The starting design is an antibody Fv set against a patch of helices and loops on an FCP1 homology domain-containing protein from Selenomonas ruminantium. Every structure and binding outcome here is computed, and none is measured.

Target sequence: MKVIFLDVDGVLNSAQDGYSIRLKTDSHLKLLQYIVKETGAKIVLSSSWRIGFTPASKNLLARFKEYGLELMDCTPELSSVCRGDEIRKWLNDTECIVENFVILDDEANMAEFTEKNLVQTDTNVGLQEKEATKCIKMLNA

Starting design: VH: QVQLQESGAELVRPGASVKLSCKASGYIFTNSAINWVKQRPGQGLEWIGNIDPKDGDTNYNQKFKDKATLTVDKSSNTAYIQLSSPTSEDSAVYYCTRQNIVKSYWGQGTTLTVSA VL: DIQLTQSPALMSASPGEKVTMTCSASSSVLFIYWYQQKPRSSPKPWIYLTSNLQSGVPARFSGSGSGTSYSLTISSMEAEDAATYYCQQNEDDPWTFGGGTKLELK

Computed backbone of the complex, before any changes:
Amino acid sequence: MKVIFLDVDGVLNSAQDGYSIRLKTDSHLKLLQYIVKETGAKIVLSSSWRIGFTPASKNLLARFKEYGLELMDCTPELSSVCRGDEIRKWLNDTECIVENFVILDDEANMAEFTEKNLVQTDTNVGLQEKEATKCIKMLNA
Amino acid sequence: QVQLQESGAELVRPGASVKLSCKASGYIFTNSAINWVKQRPGQGLEWIGNIDPKDGDTNYNQKFKDKATLTVDKSSNTAYIQLSSPTSEDSAVYYCTRQNIVKSYWGQGTTLTVSA
Amino acid sequence: DIQLTQSPALMSASPGEKVTMTCSASSSVLFIYWYQQKPRSSPKPWIYLTSNLQSGVPARFSGSGSGTSYSLTISSMEAEDAATYYCQQNEDDPWTFGGGTKLELK
């Protein structure tokens, strides 16, 4: 399978929309939908939005449903300091065969995955066409 | 790994206040609410309420609002449920549970028996 | 409150039979969660977000549905599947559970 490790803040929202907890900017969701359509990738949430069952997390699930997007899983919550460590644990623990994966995130450091797997967005504008194109290329490689 | 370790079985007389505990590990305790669920013998599951460990904010099922009091101790990563004036109707297994956006994690349950 | 009604309350199936049980919500929900419970055991998370199997759940299980109508299906009954199954919603407080479907081996 192909996997997208997805952040929310700075990806599905941005400084431009005030980091909307309603995820009001449709274009980010349309681009994520396009990535999934072109790759068949599964989405694993690596965001702080995975923690608990909050109004933000409910809004995410509602917006996903609206675009026919499915959340397959989320990364484990570790007491460690790095999102890359949580992704590594998920990859080590999964029963699935992961052929390719990308990390779609506005943060620069994903431990050993930074150079090969990170597609970094600009937090000021969120997910744009150039990051979507890069995700598709990396997932279908 | 997320673990919720509940206190041991309790046998109490009617009216004797009781406090059950749920110790959390494997995640940051203040990041999500602890929920409590009651199951009477041979019956279904009832949500009692939850507590946010960050600020102690609680939400109760109206059915349990006058029966249960939820508290936390952040220094020990422990959530508590206190049952006021227990009766035989309070004899049940009490579960603590935590849910992230996709998965739920359950304690092993604490059996409370209120003797007649 | 969102009420969940499970049907049937009790059913039996022979090994190899297809089993389908339902969970109806009093108002539309985004997702349903399913739990398996055997006697003297805690409920086990079984299916999350309507259709995703928890780790270790056999592939003969599936979940489906949307809106107010959801189901759990076992494609081919096995003896170990005899248990009580609960559906749950957590979209609104209070969380609510269905009354359960007890599945017995025939």

Binder residues are marked HC (heavy chain) or LC (light chain) and numbered sequentially along each chain; unmarked residues are the target's. In CDR-H3, HC I101 rests against L45, R50, S57, L61 and L71, while HC R98 and HC K103 form salt bridges with E77 and D73, respectively. The light chain lies along the helix carrying K58, L61, A62 and K65. Each candidate is compared with the working design, the best so far.

What is the binding consequence of HC I101Q?

Result: Predicted binding is reduced. Glutamine hydrogen-bonds to S57 and the G52 backbone and touches F53 and L61, but gives up L45, R50 and L71. A polar amide probably suits this leucine-rich patch less well than isoleucine.

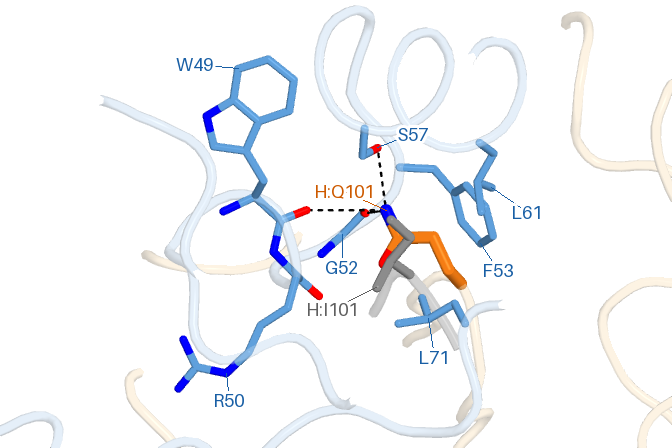
HC I101Q, old side chain gray and new orange, with target residues including R50, G52, S57 and L61 in blue. Only one of the repeated predictions is pictured each time, with dashes for its possible hydrogen bonds; a bond that most other predictions lack is treated as absent in the text.

Would LC Y48V leave binding unaffected?

Result: Yes, the prediction is essentially unchanged. This framework tyrosine hydrogen-bonds to the M72 backbone, whereas valine makes no lasting contact. New hydrogen bonds, from HC N31 to E77 and LC N52 to the L71 backbone, may compensate.

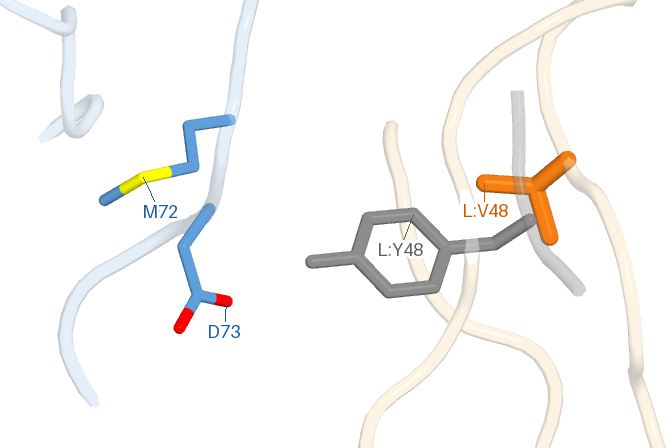
LC Y48V beside target M72 and D73.

Keep, cut or indifferent: what is the call on LC F31Q?

Result: Indifferent; modelled binding is flat. The CDR-L1 phenylalanine leans on L61, and glutamine loses that contact. The ring seems dispensable, perhaps because other binder residues also cover L61.

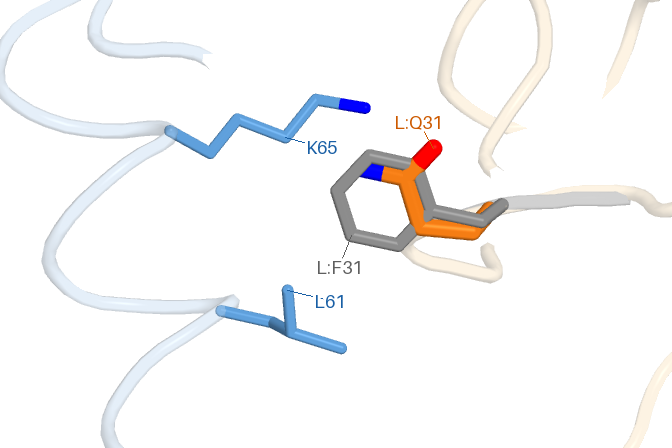
LC F31Q with target L61 and K65.

Which binds more tightly, LC Y48F or the working design?

Result: Neither; they are predicted to be equivalent. Removing the hydroxyl removes the hydrogen bond to M72, and HC I101 trades several contacts for one with F53. Both substitutions at LC 48 suggest that this bond is optional.

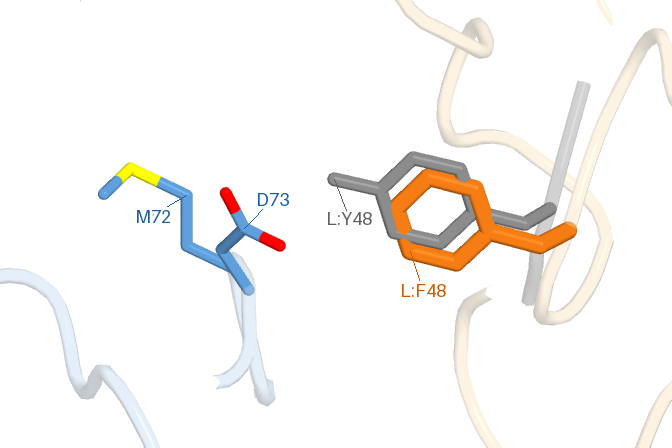
LC Y48F near target M72 and D73.

Is LC L30E something to welcome, worry about or ignore?

Result: Worry; binding is predicted to worsen greatly. In CDR-L1, leucine lies against A62 and K65. Glutamate keeps the backbone hydrogen bond to K65 and adds a salt bridge there, but loses the packing. The charge pair apparently cannot replace nonpolar contact with this helix.

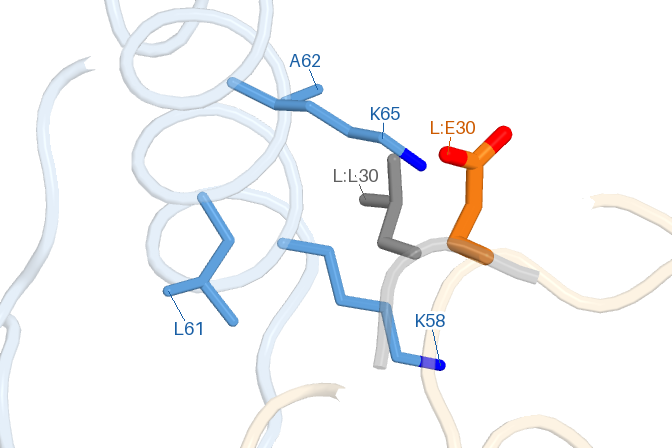
LC L30E with target K58, L61, A62 and K65.

In which direction, if any, does LC E91V move binding?

Result: Upward in the prediction, and LC E91V joins the working design. This CDR-L3 position hydrogen-bonds to K58 through its backbone with either side chain, while LC F31 gains contact with F53. Shedding a charge that had no salt-bridge partner may make the interface cheaper to form.

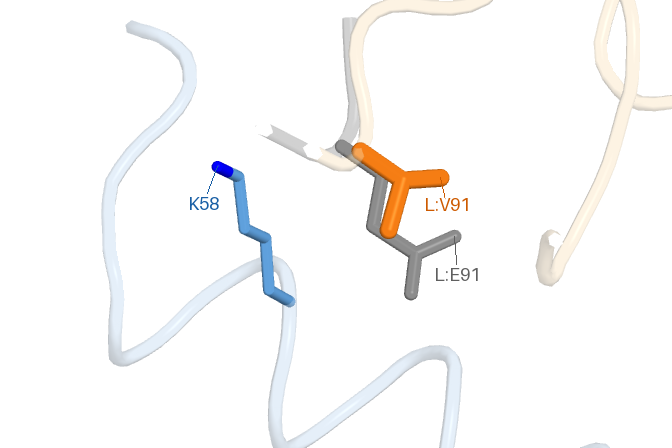
LC E91V beside target K58.

What does LC N90F do to binding?

Result: Computed binding is unaltered, so asparagine stays. Both side chains meet F53 from CDR-L3. Heavy-chain contacts rearrange, with HC I101 gaining F53 but leaving L45 and S57, for no evident net benefit.

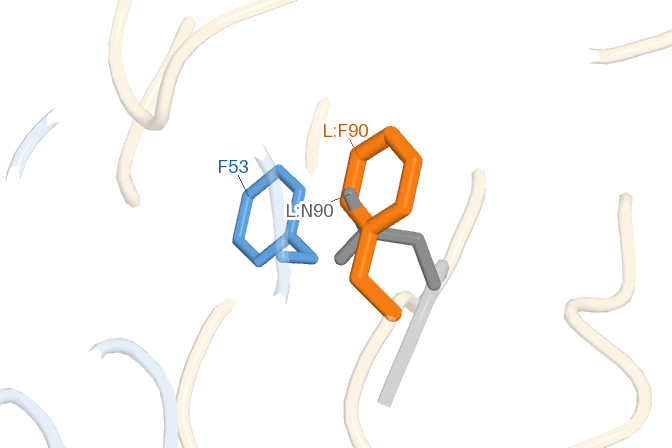
LC N90F beside target F53.

Is it true that HC N100D makes no difference to binding?

Result: No, binding is predicted to rise, and HC N100D is carried forward. Asparagine only grazes the target from CDR-H3, whereas aspartate contacts I51 and hydrogen-bonds to the G52 backbone. HC Q99 also gains a backbone-to-backbone bond with F53. This hold on the loop plausibly outweighs the like charge of nearby E77 and HC I101's lost bond to R50.

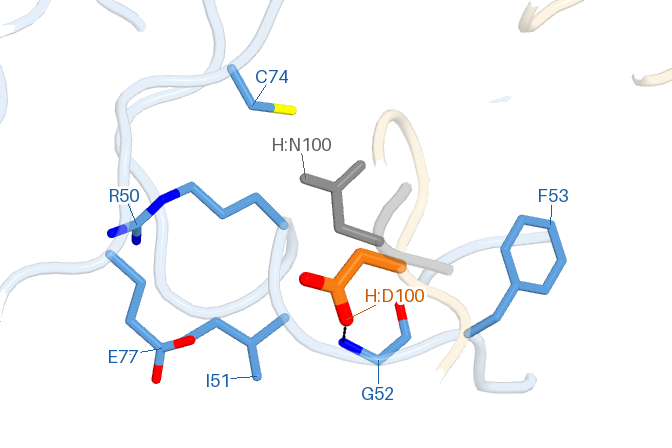
HC N100D among target residues including I51, G52, F53 and E77.

Should HC D100L be kept, cut or treated as indifferent?

Result: Cut; predicted binding falls sharply. Leucine still touches I51, but the bond to G52 disappears, as does that between HC Q99 and F53. The position seems to need a well-placed hydrogen-bond acceptor, which leucine lacks.

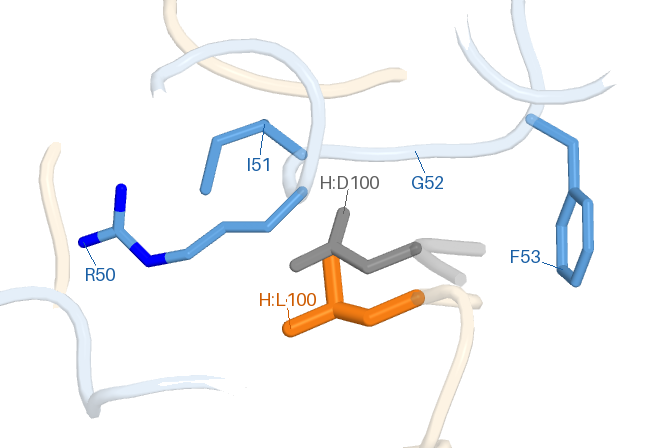
HC D100L with target R50, I51, G52 and F53.

Does LC L49A/N52D or the working design bind more tightly?

Result: The working design, by prediction. In CDR-L2, alanine keeps leucine's L61 contact, loses L71 and bonds to K65 through its backbone. Aspartate, replacing a barely engaged asparagine, pairs with K65 but sits against negatively charged E70. Lost packing or repulsion could be responsible; this candidate cannot separate them.

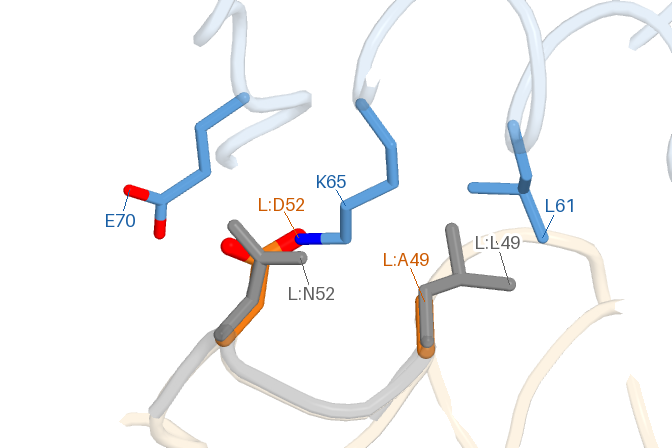
LC L49A/N52D with target L61, K65 and E70, the old binder overlaid on the new pose.

Is HC S32F good news, bad news or neither?

Result: Bad news; modelled binding is far weaker. The small CDR-H1 serine just brushes I51 and G52. Phenylalanine presses on G52 and the pose shifts, breaking HC R98's salt bridge with E77 and HC Q99's bond with F53. The ring is probably too large for this spot.

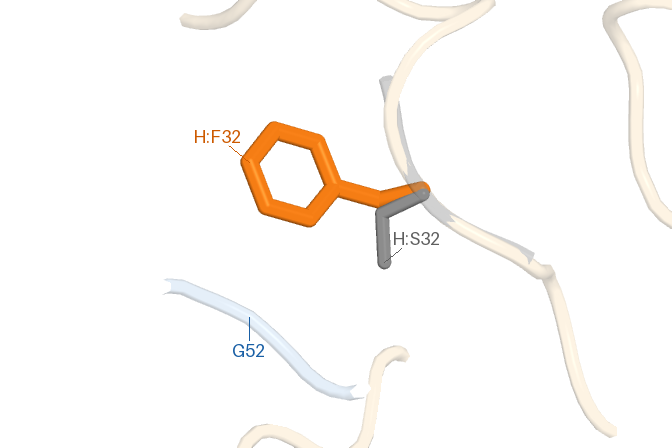
HC S32F at target G52, the old binder overlaid on the new pose.

Which way, if either, does binding go with HC V102M?

Result: Downward; computed binding deteriorates. In CDR-H3, valine touches D73 and C74, and methionine extends to L71 and M72 as well. However, LC L49 loses L71 and HC I101's contacts change, so the longer side chain may disturb its neighbours.

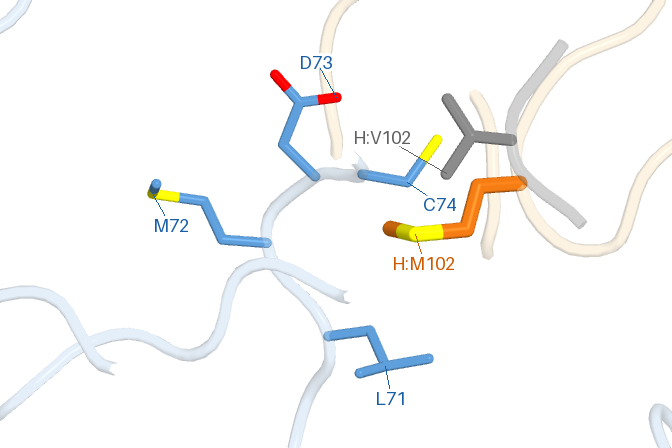
HC V102M along target L71, M72, D73 and C74.

How does LC N52I affect binding?

Result: Expected binding is reduced. Isoleucine settles against M72, which asparagine only skims, while HC V102 loses D73 and HC I101 exchanges F53 for L45 and R50. These mixed changes do not clearly explain the decline.

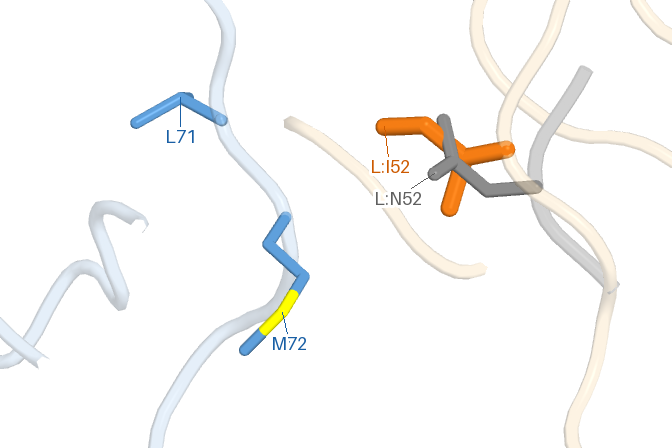
LC N52I near target L71 and M72.

Would binding stay the same with LC Y33R?

Result: No, it is predicted to drop. The CDR-L1 tyrosine lightly touches F53; arginine finds no stable partner, and LC L30 loses its backbone bond to K65. The tyrosine may help hold its own loop in position.

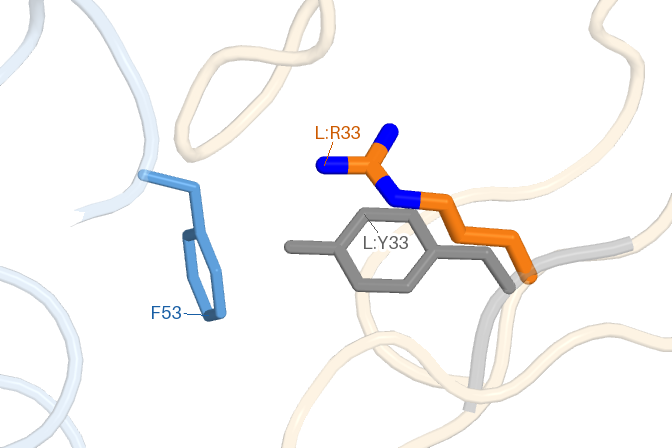
LC Y33R with target F53.

What is the call on HC N31V/S32L: keep, cut or indifferent?

Result: Cut; modelled binding worsens greatly. Valine loses asparagine's faint contact with I51, while leucine bears on I51 and G52 more fully than serine. Crowding would fit the HC S32F result, though neither substitution is isolated here.

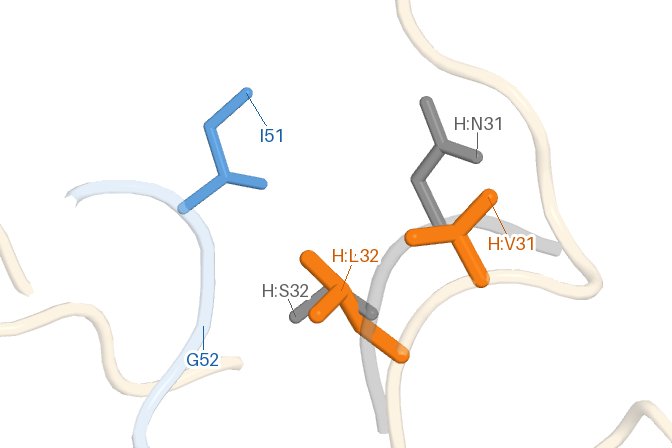
HC N31V/S32L beside target I51 and G52.

Which is the tighter binder, LC F31Y/N90F or the working design?

Result: The candidate is predicted to be, and both substitutions are carried forward. LC Y31 contacts L61 and K65, where phenylalanine met F53 and L61, and LC F90 maintains contact with F53. LC N90F alone was neutral in an earlier working design, which hints at a role for the tyrosine, but the gain may require both.

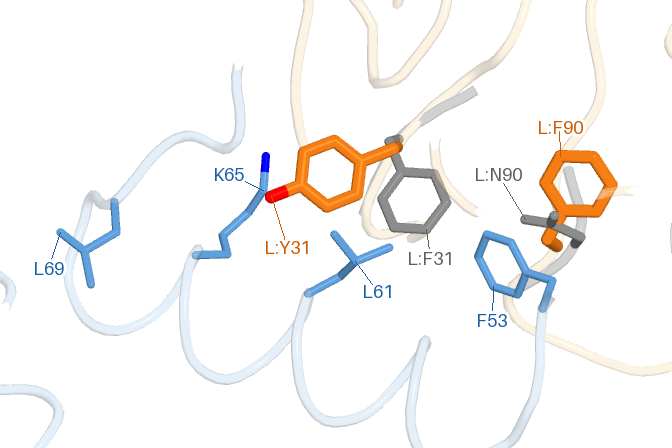
LC F31Y/N90F with target F53, L61, K65 and L69.

Does LC F90V give cause for hope, concern or neither?

Result: Neither; predicted binding holds level, and phenylalanine stays. Valine also reaches F53, and HC I101 regains contact with it. An aromatic ring appears unnecessary at LC 90.

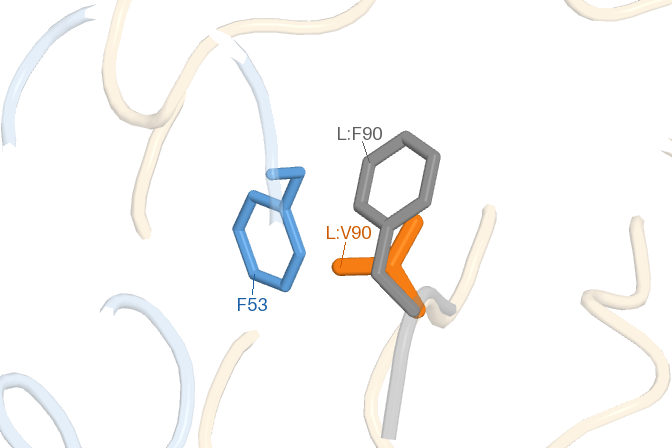
LC F90V beside target F53.

The best design overall combines HC N100D with LC F31Y/N90F/E91V. It is predicted to bind far better than the starting design, and its interface is modelled with confidence.

Final design: VH: QVQLQESGAELVRPGASVKLSCKASGYIFTNSAINWVKQRPGQGLEWIGNIDPKDGDTNYNQKFKDKATLTVDKSSNTAYIQLSSPTSEDSAVYYCTRQDIVKSYWGQGTTLTVSA VL: DIQLTQSPALMSASPGEKVTMTCSASSSVLYIYWYQQKPRSSPKPWIYLTSNLQSGVPARFSGSGSGTSYSLTISSMEAEDAATYYCQQFVDDPWTFGGGTKLELK

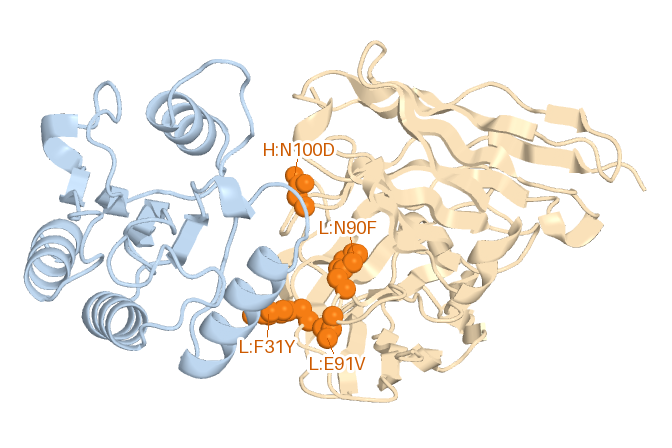
The whole final complex, target pale blue and binder pale orange, with side chains that differ from the start as orange spheres.

The predictions favor a binder that holds both the I51–F53 loop and the neighbouring helix. At the loop, they favor aspartate at HC 100 to bond with the G52 backbone, supported by HC Q99's backbone bond to F53 and HC R98's salt bridge with E77. Along the helix, they favor nonpolar side chains at HC I101 and LC L30, and possibly LC L49. Valine is preferred to glutamate at LC 91 and to methionine at HC 102. Tyrosine suits LC 33 and, alongside LC F90, LC 31, while LC 48 and LC 90 tolerate several side chains.

They disfavor bulk at HC 32, leucine at HC 100, isoleucine at LC 52, arginine at LC 33, and trading the packing at HC 101 or LC 30 for polar contacts, even when a new hydrogen bond or salt bridge forms.